Design review of a minibinder against an FeS cluster biogenesis domain

The target is an FeS cluster biogenesis domain-containing protein from the fungal group leotiomyceta. Its sequence, which may represent a single domain of the protein, is: MTITPRASRRLSEITRKDNKPKTCLRISVESGGCHGFQYLMSLTSTDKVSREEDTLFEADDGTEAKVVLDEPSLELLKGSKVDYTMELIGSQFKIVDNPLATSSCGCGTSFDIKA

The site under review spans helix, strand and loop segments and mixes charged residues with nonpolar ones. The binder is a 78-residue minibinder that starts from this sequence: GHPRKKFKAKNPFEVILIIARGLRRQGVSKKALRRVVDLIKRNLHSENYDVEFYVEDDYFYLYVRDSKGSYEYELELN

Predicted starting complex, target first:
Amino acid sequence: MTITPRASRRLSEITRKDNKPKTCLRISVESGGCHGFQYLMSLTSTDKVSREEDTLFEADDGTEAKVVLDEPSLELLKGSKVDYTMELIGSQFKIVDNPLATSSCGCGTSFDIKA
Amino acid sequence: GHPRKKFKAKNPFEVILIIARGLRRQGVSKKALRRVVDLIKRNLHSENYDVEFYVEDDYFYLYVRDSKGSYEYELELN
């Protein structure tokens, strides 16, 4: 998984603004949503990351931006990028370039897989 | 024995997601989970599954039904 510069900068901003140096973004995939799977994003702490259950990704740009996935989510997110986008209505972290995804809803929170 | 779980799934990746999280809650190691995931990827290539799985005596058991038939798989976890 790749962390884009926009996502990295936003995570760094959140970390500094909240003064919580252990902040990381947990991304998971669950069954459900408009297209059969959905991406779930939550802020968590590196203290809650399990070496036995989780994989940690770090930005390579001098920030301390970190993303964490569990094994099942990693299987469905391999080769994807996490990005941060500004929309007319709001801003959010999004998954882009997921190799398994064939479609997503307009909000970008759900996807179908290739047949 | 461990509890048996039954579910329906649209595709092999939904099977992976449900089974891997179910086994993780039962304390199956990350290494063993990887092997279970690989077994599902190698063997499930259809759609619309009825699935049952459980763990017993360090073996993972998987029963799958699709439009073509019913299949059984087993894997030693350790």

All structures and binding outcomes described here are computed, and none has been checked by experiment. Each mutant is built on and compared with the current lead, the best design up to that point. At the outset this is the starting design, which cannot be placed on the target with confidence.

The first mutant, Ile16Asn, is classified as reducing predicted affinity. The edit puts a polar amide in place of a branched hydrocarbon in the binder's first helix. Neither version has a reliable position on the target, so contacts cannot explain the loss. Asparagine is less hydrophobic than isoleucine and less suited to a helix, and either property could matter. Ile16 stays.

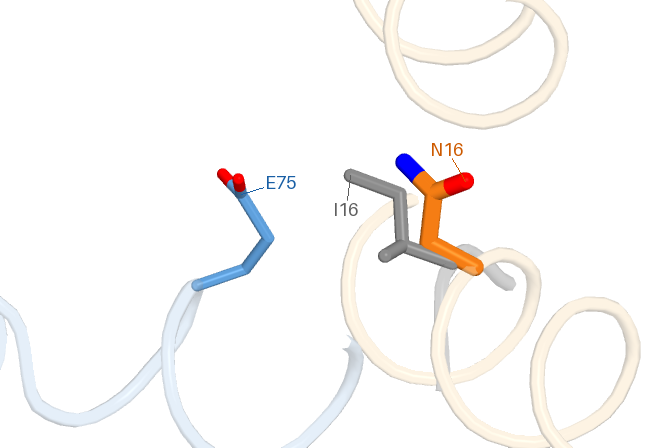
Ile16Asn is shown with target Glu75, with the old side chain in gray, the new one in orange and target residues in blue. Only one of the repeated predictions is pictured each time, with dashes for its possible hydrogen bonds; the description keeps to bonds found in a majority of the models.

Introducing Leu17Lys + Arg21Gln into the binder decreases its predicted affinity for the target. Together these edits remove a nonpolar side chain from the first helix and shift a positive charge by about one turn. The binding mode is uncertain before and after, and the loss cannot be assigned to either edit alone. Both are dropped.

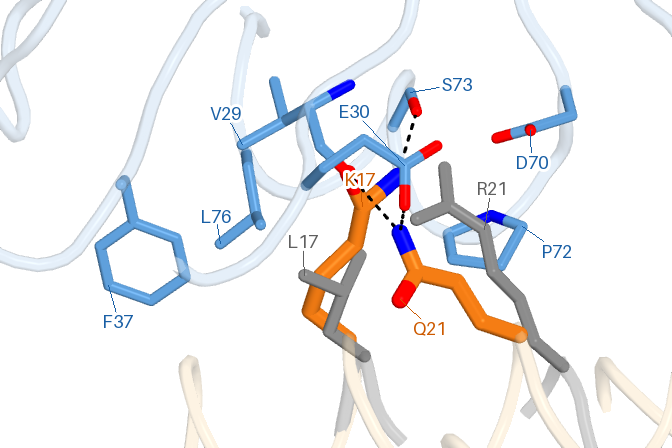
Leu17Lys + Arg21Gln is shown with target Val29, Glu30, Phe37, Asp70, Pro72, Ser73 and Leu76.

In the Leu17Asn mutant, the binder's modelled hold on the target is about the same. Position 17 again turns polar, this time without a charge and with Arg21 intact, and there is still no dependable complex. The result hints that the previous loss involved the new lysine or the missing arginine more than the removal of leucine, although a design without a settled binding mode is a weak test. Leu17 is retained.

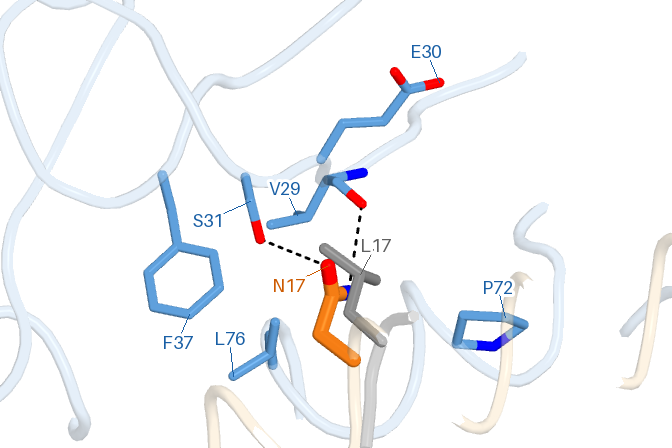
Leu17Asn is shown with target Val29, Glu30, Ser31, Phe37, Pro72 and Leu76.

Consider Ile16Leu. Relative to the current lead, predicted affinity is neither clearly raised nor lowered, and the binder's placement remains unresolved. Leucine preserves the size and nonpolar character of isoleucine. Since it is tolerated where asparagine is not, this helix position probably prefers a hydrophobic side chain. The edit is not adopted.

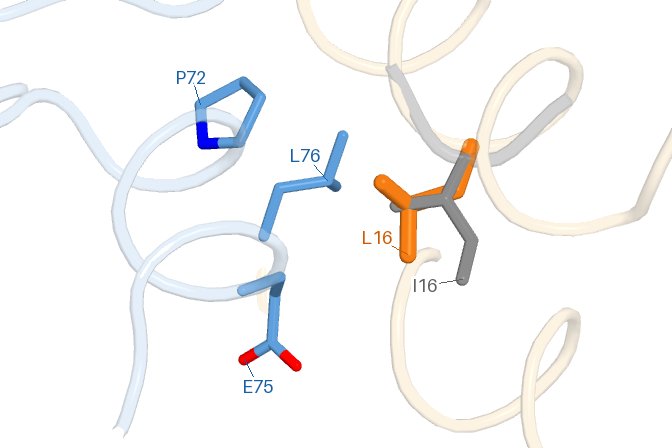
Ile16Leu is shown with target Pro72, Glu75 and Leu76.

The Asn11Phe mutant is predicted to be affinity-reducing. It replaces a small amide with an aromatic ring in the binder loop just ahead of the first helix. There are no trustworthy contacts to compare. Asparagine often helps to cap the start of a helix, so losing its polar group is one possible cost. The current lead stands.

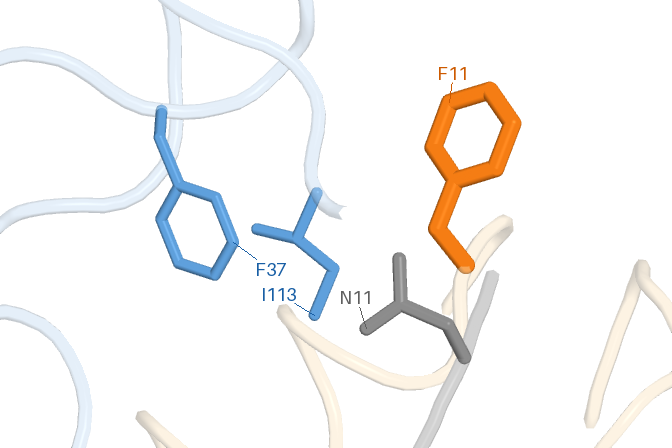
Asn11Phe is shown with target Phe37 and Ile113.

Introducing Asn11Trp lowers the binder's computed affinity. The larger ring also leaves the binder without a defined position on the target. Taken with the phenylalanine result, this suggests that aromatic bulk suits the loop poorly, at least in the starting sequence. The edit is discarded.

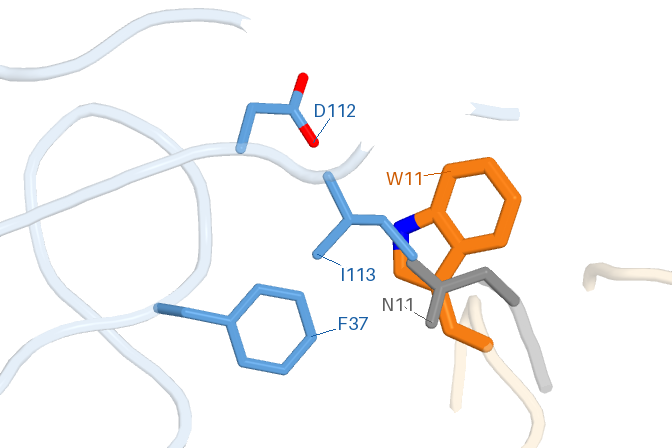
Asn11Trp is shown with target Phe37, Asp112 and Ile113.

In the Phe13Tyr mutant, the binder's predicted hold on the target is stronger. With phenylalanine the complex is uncertain, whereas Tyr13, near the start of the first helix, settles against target Leu76, Leu100 and Ile113. These aliphatic side chains make a natural seat for an aromatic ring. The only chemical addition is a hydroxyl, and no hydrogen bond to the target is identified for it. It may help by giving the ring a water-compatible tip while the face stays against nonpolar residues. This mutant becomes the current lead.

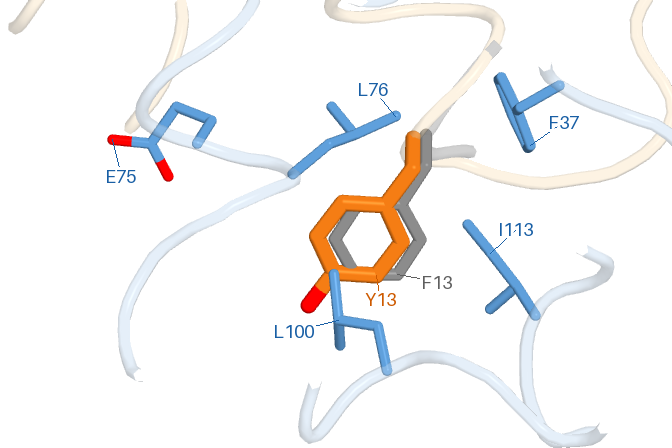
Phe13Tyr is shown with target Phe37, Glu75, Leu76, Leu100 and Ile113.

Consider Val37Met, which raises predicted affinity over that of the current lead. In the binder's second helix, Val37 touches target Glu75, and Met37 keeps that contact while also reaching target Glu71. A longer, flexible side chain can lie along the methylene groups of these glutamates, and methionine also favors a helix more than valine does. Elsewhere, binder Lys30 gains a hydrogen bond to the backbone of target Arg51, so the benefit may include better seating of the whole helix. Met37 is carried forward.

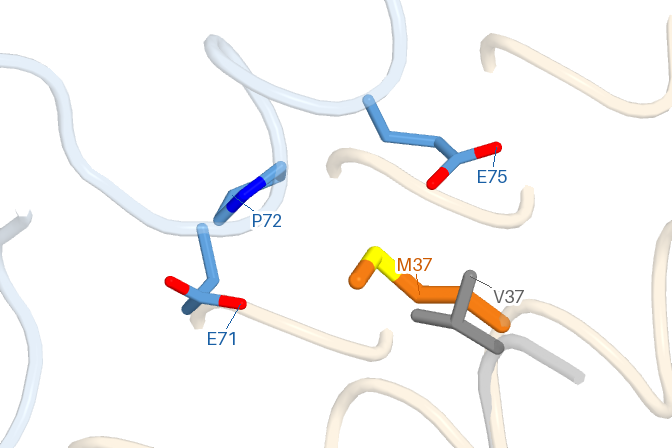
Val37Met is shown with target Glu71, Pro72 and Glu75.

The Asp57Asn mutant is classified as roughly neutral for predicted affinity. The edit removes a negative charge from a binder loop, which might seem useful against a site rich in acidic residues. However, neither side chain makes a lasting contact with the target, and the charge is probably too remote to matter. Asp57 stays.

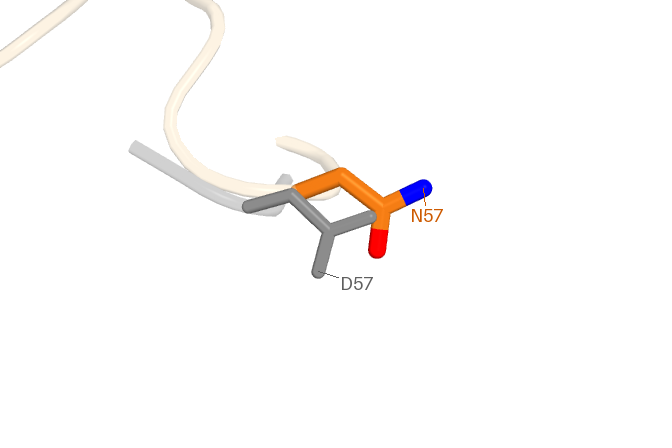
Asp57Asn is shown, with no target residue near enough to draw.

Introducing Lys41Ile leaves the binder's expected affinity essentially unchanged. Lys41, in the second helix, rests against target Glu75 and forms a salt bridge with it, but also lies near the like charge of target Lys78. Isoleucine only grazes Glu75, and binder Arg34 loses its packing against target Glu71. Relief from repulsion plausibly offsets the lost contacts, a reminder to judge a salt bridge together with its neighbors. The current lead keeps Lys41.

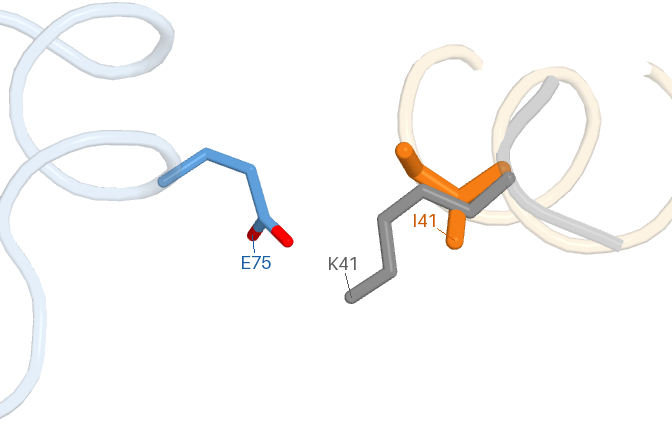
Lys41Ile is shown with target Glu75.

In the Lys30Glu mutant, the binder's modelled hold on the target is far weaker. From the second helix, Lys30 hydrogen-bonds to the backbone of target Arg51 and Asp54 and lies against target Glu52 and Glu71. Glutamate loses those hydrogen bonds and sits against target Glu52 and Glu53, with its negative charge close to that of Glu53. Binder Arg24 also switches its salt bridge from target Glu53 to Asp70. The likely explanation is that a carboxylate cannot donate hydrogen bonds to backbone carbonyls and is repelled by this acidic stretch. The edit is rejected.

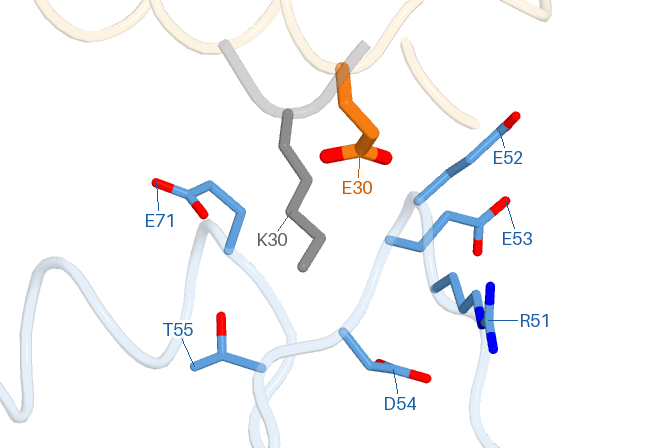
Lys30Glu is shown with target Arg51, Glu52, Glu53, Asp54, Thr55 and Glu71.

Consider Asn11Gln. Relative to the current lead, computed affinity is raised. Binder Asn11 touches target Phe37 and Ile113, while Gln11 touches only Phe37, so the contacts do not readily explain the gain. Unlike the aromatic residues tried here in the starting design, glutamine keeps the amide, and its extra methylene may let that group sit more comfortably. Gln11 joins the current lead.

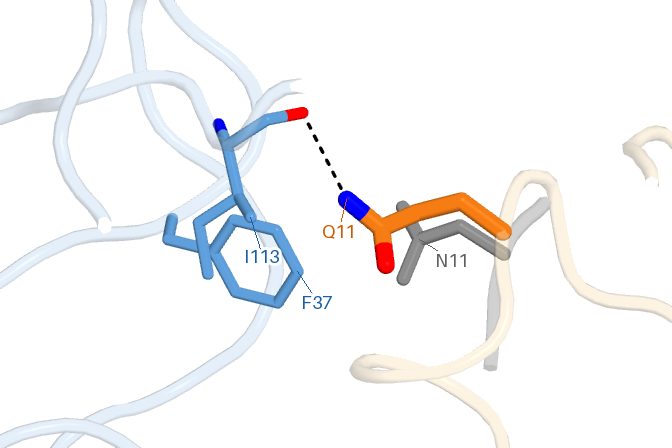
Asn11Gln is shown with target Phe37 and Ile113.

The Ala20Lys + Met37Lys mutant is predicted to be strongly affinity-reducing. In the current lead, Ala20 of the first helix rests on target Pro72, and Met37 of the second lies across target Glu71, Pro72 and Glu75. With both lysines present, the binder can no longer be placed reliably. Despite the nearby glutamates, the surface around Pro72 appears to favor nonpolar packing, which long, charged side chains could disrupt. The share of each edit is unknown, and neither is kept.

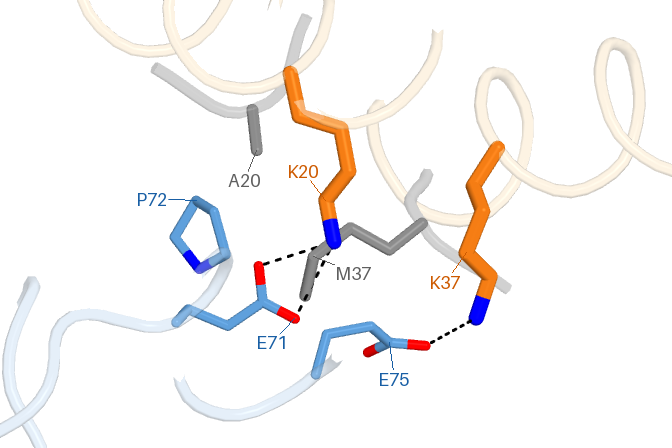
Ala20Lys + Met37Lys is shown with target Glu71, Pro72 and Glu75.

Introducing His2Pro + Pro12Ala increases the binder's predicted affinity. Position 2 lies in the N-terminal loop and position 12 at the start of the first helix. Neither holds a persistent contact with the target before or after, so direct contacts offer no explanation. Adding or removing proline changes backbone freedom, and Ala12 could influence how its neighbors Gln11 and Tyr13 are presented, but the two edits are not tested separately. Both are carried forward.

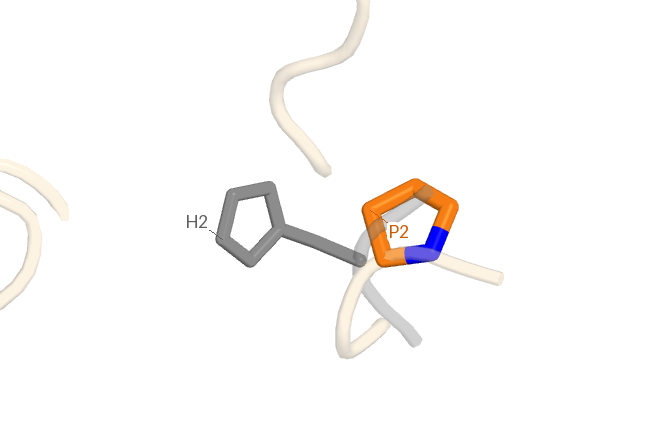
His2Pro is shown, with no target residue close enough to include.

In the Lys10Arg + Arg65Lys mutant, the binder's expected hold on the target is about the same. Both edits preserve a positive charge, one in a loop and the other in the third strand. Neither position steadily engages the target with either side chain, which is consistent with the neutral result. The pair is not adopted.

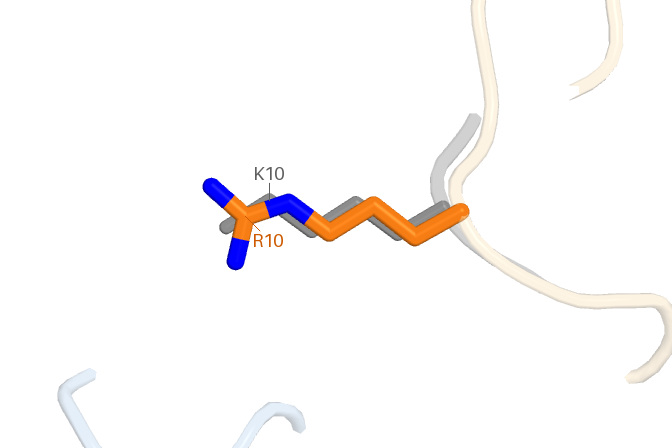
Lys10Arg is shown, with no target residue within drawing range.

Consider Asp57Asn again, now on a lead that includes Pro2, Gln11 and Ala12. Predicted affinity is neither appreciably raised nor lowered. The loop residue still has no lasting contact with the target in either form, so its charge seems unimportant in both backgrounds. Asp57 remains.

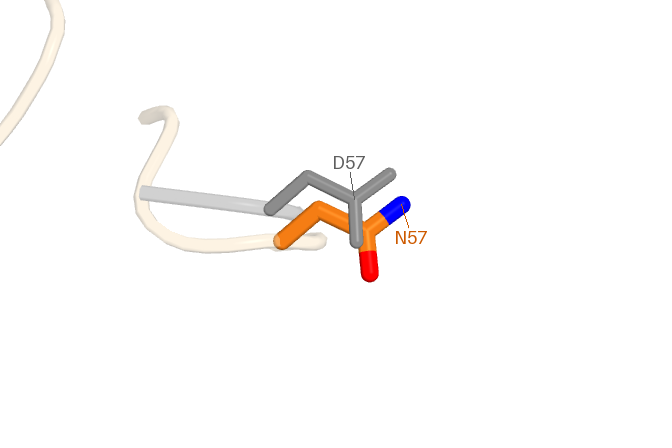
Asp57Asn is shown in close-up, with no target residue near enough to appear.

The best design overall carries His2Pro + Asn11Gln + Pro12Ala + Phe13Tyr + Val37Met. Its predicted binding is far better than that of the starting design, and its interface is modelled with confidence. Its sequence is: GPPRKKFKAKQAYEVILIIARGLRRQGVSKKALRRVMDLIKRNLHSENYDVEFYVEDDYFYLYVRDSKGSYEYELELN

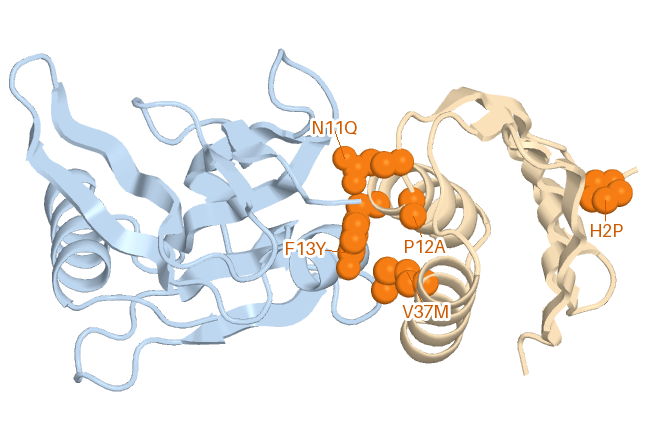
The whole final complex is shown with the target in pale blue, the binder in pale orange and the side chains that differ from the start as orange spheres.

The predictions favor a binder whose two helices cover the target's nonpolar residues. Binder position 13 does better with tyrosine than with phenylalanine, and in the final model it meets target Phe37, Leu76, Leu100 and Ile113. Binder Leu17 lies against target Val29, Glu30, Phe37, Pro72 and Leu76, although it is varied only before the binding mode settles. A small Ala20 and a long, nonpolar Met37 on the binder converge on target Pro72. At binder position 11, beside target Phe37, glutamine is the preferred residue among those tried. Pro2 and Ala12 are favored as a pair, without steady contacts of their own.

Around this core, the predictions favor basic side chains facing the target's acidic residues. The clearest case is binder Lys30, which hydrogen-bonds to the backbone of target Arg51 and Asp54. In the final model, binder Arg21 forms salt bridges with target Glu30 and Asp70 and hydrogen-bonds to target Ser73 and the Val29 backbone, while binder Arg24 and Arg34 pair with target Glu53 and Glu71, respectively. None of these arginines is tested alone. Binder Lys41 appears replaceable, and the modest changes tried at binder positions 10, 57 and 65 offer little. The choices that the predictions disfavor in the binder are an acidic residue at 30, lysines at 20 and 37 together and, as judged in the starting design, aromatic rings at 11, asparagine at 16, and lysine at 17 combined with glutamine at 21.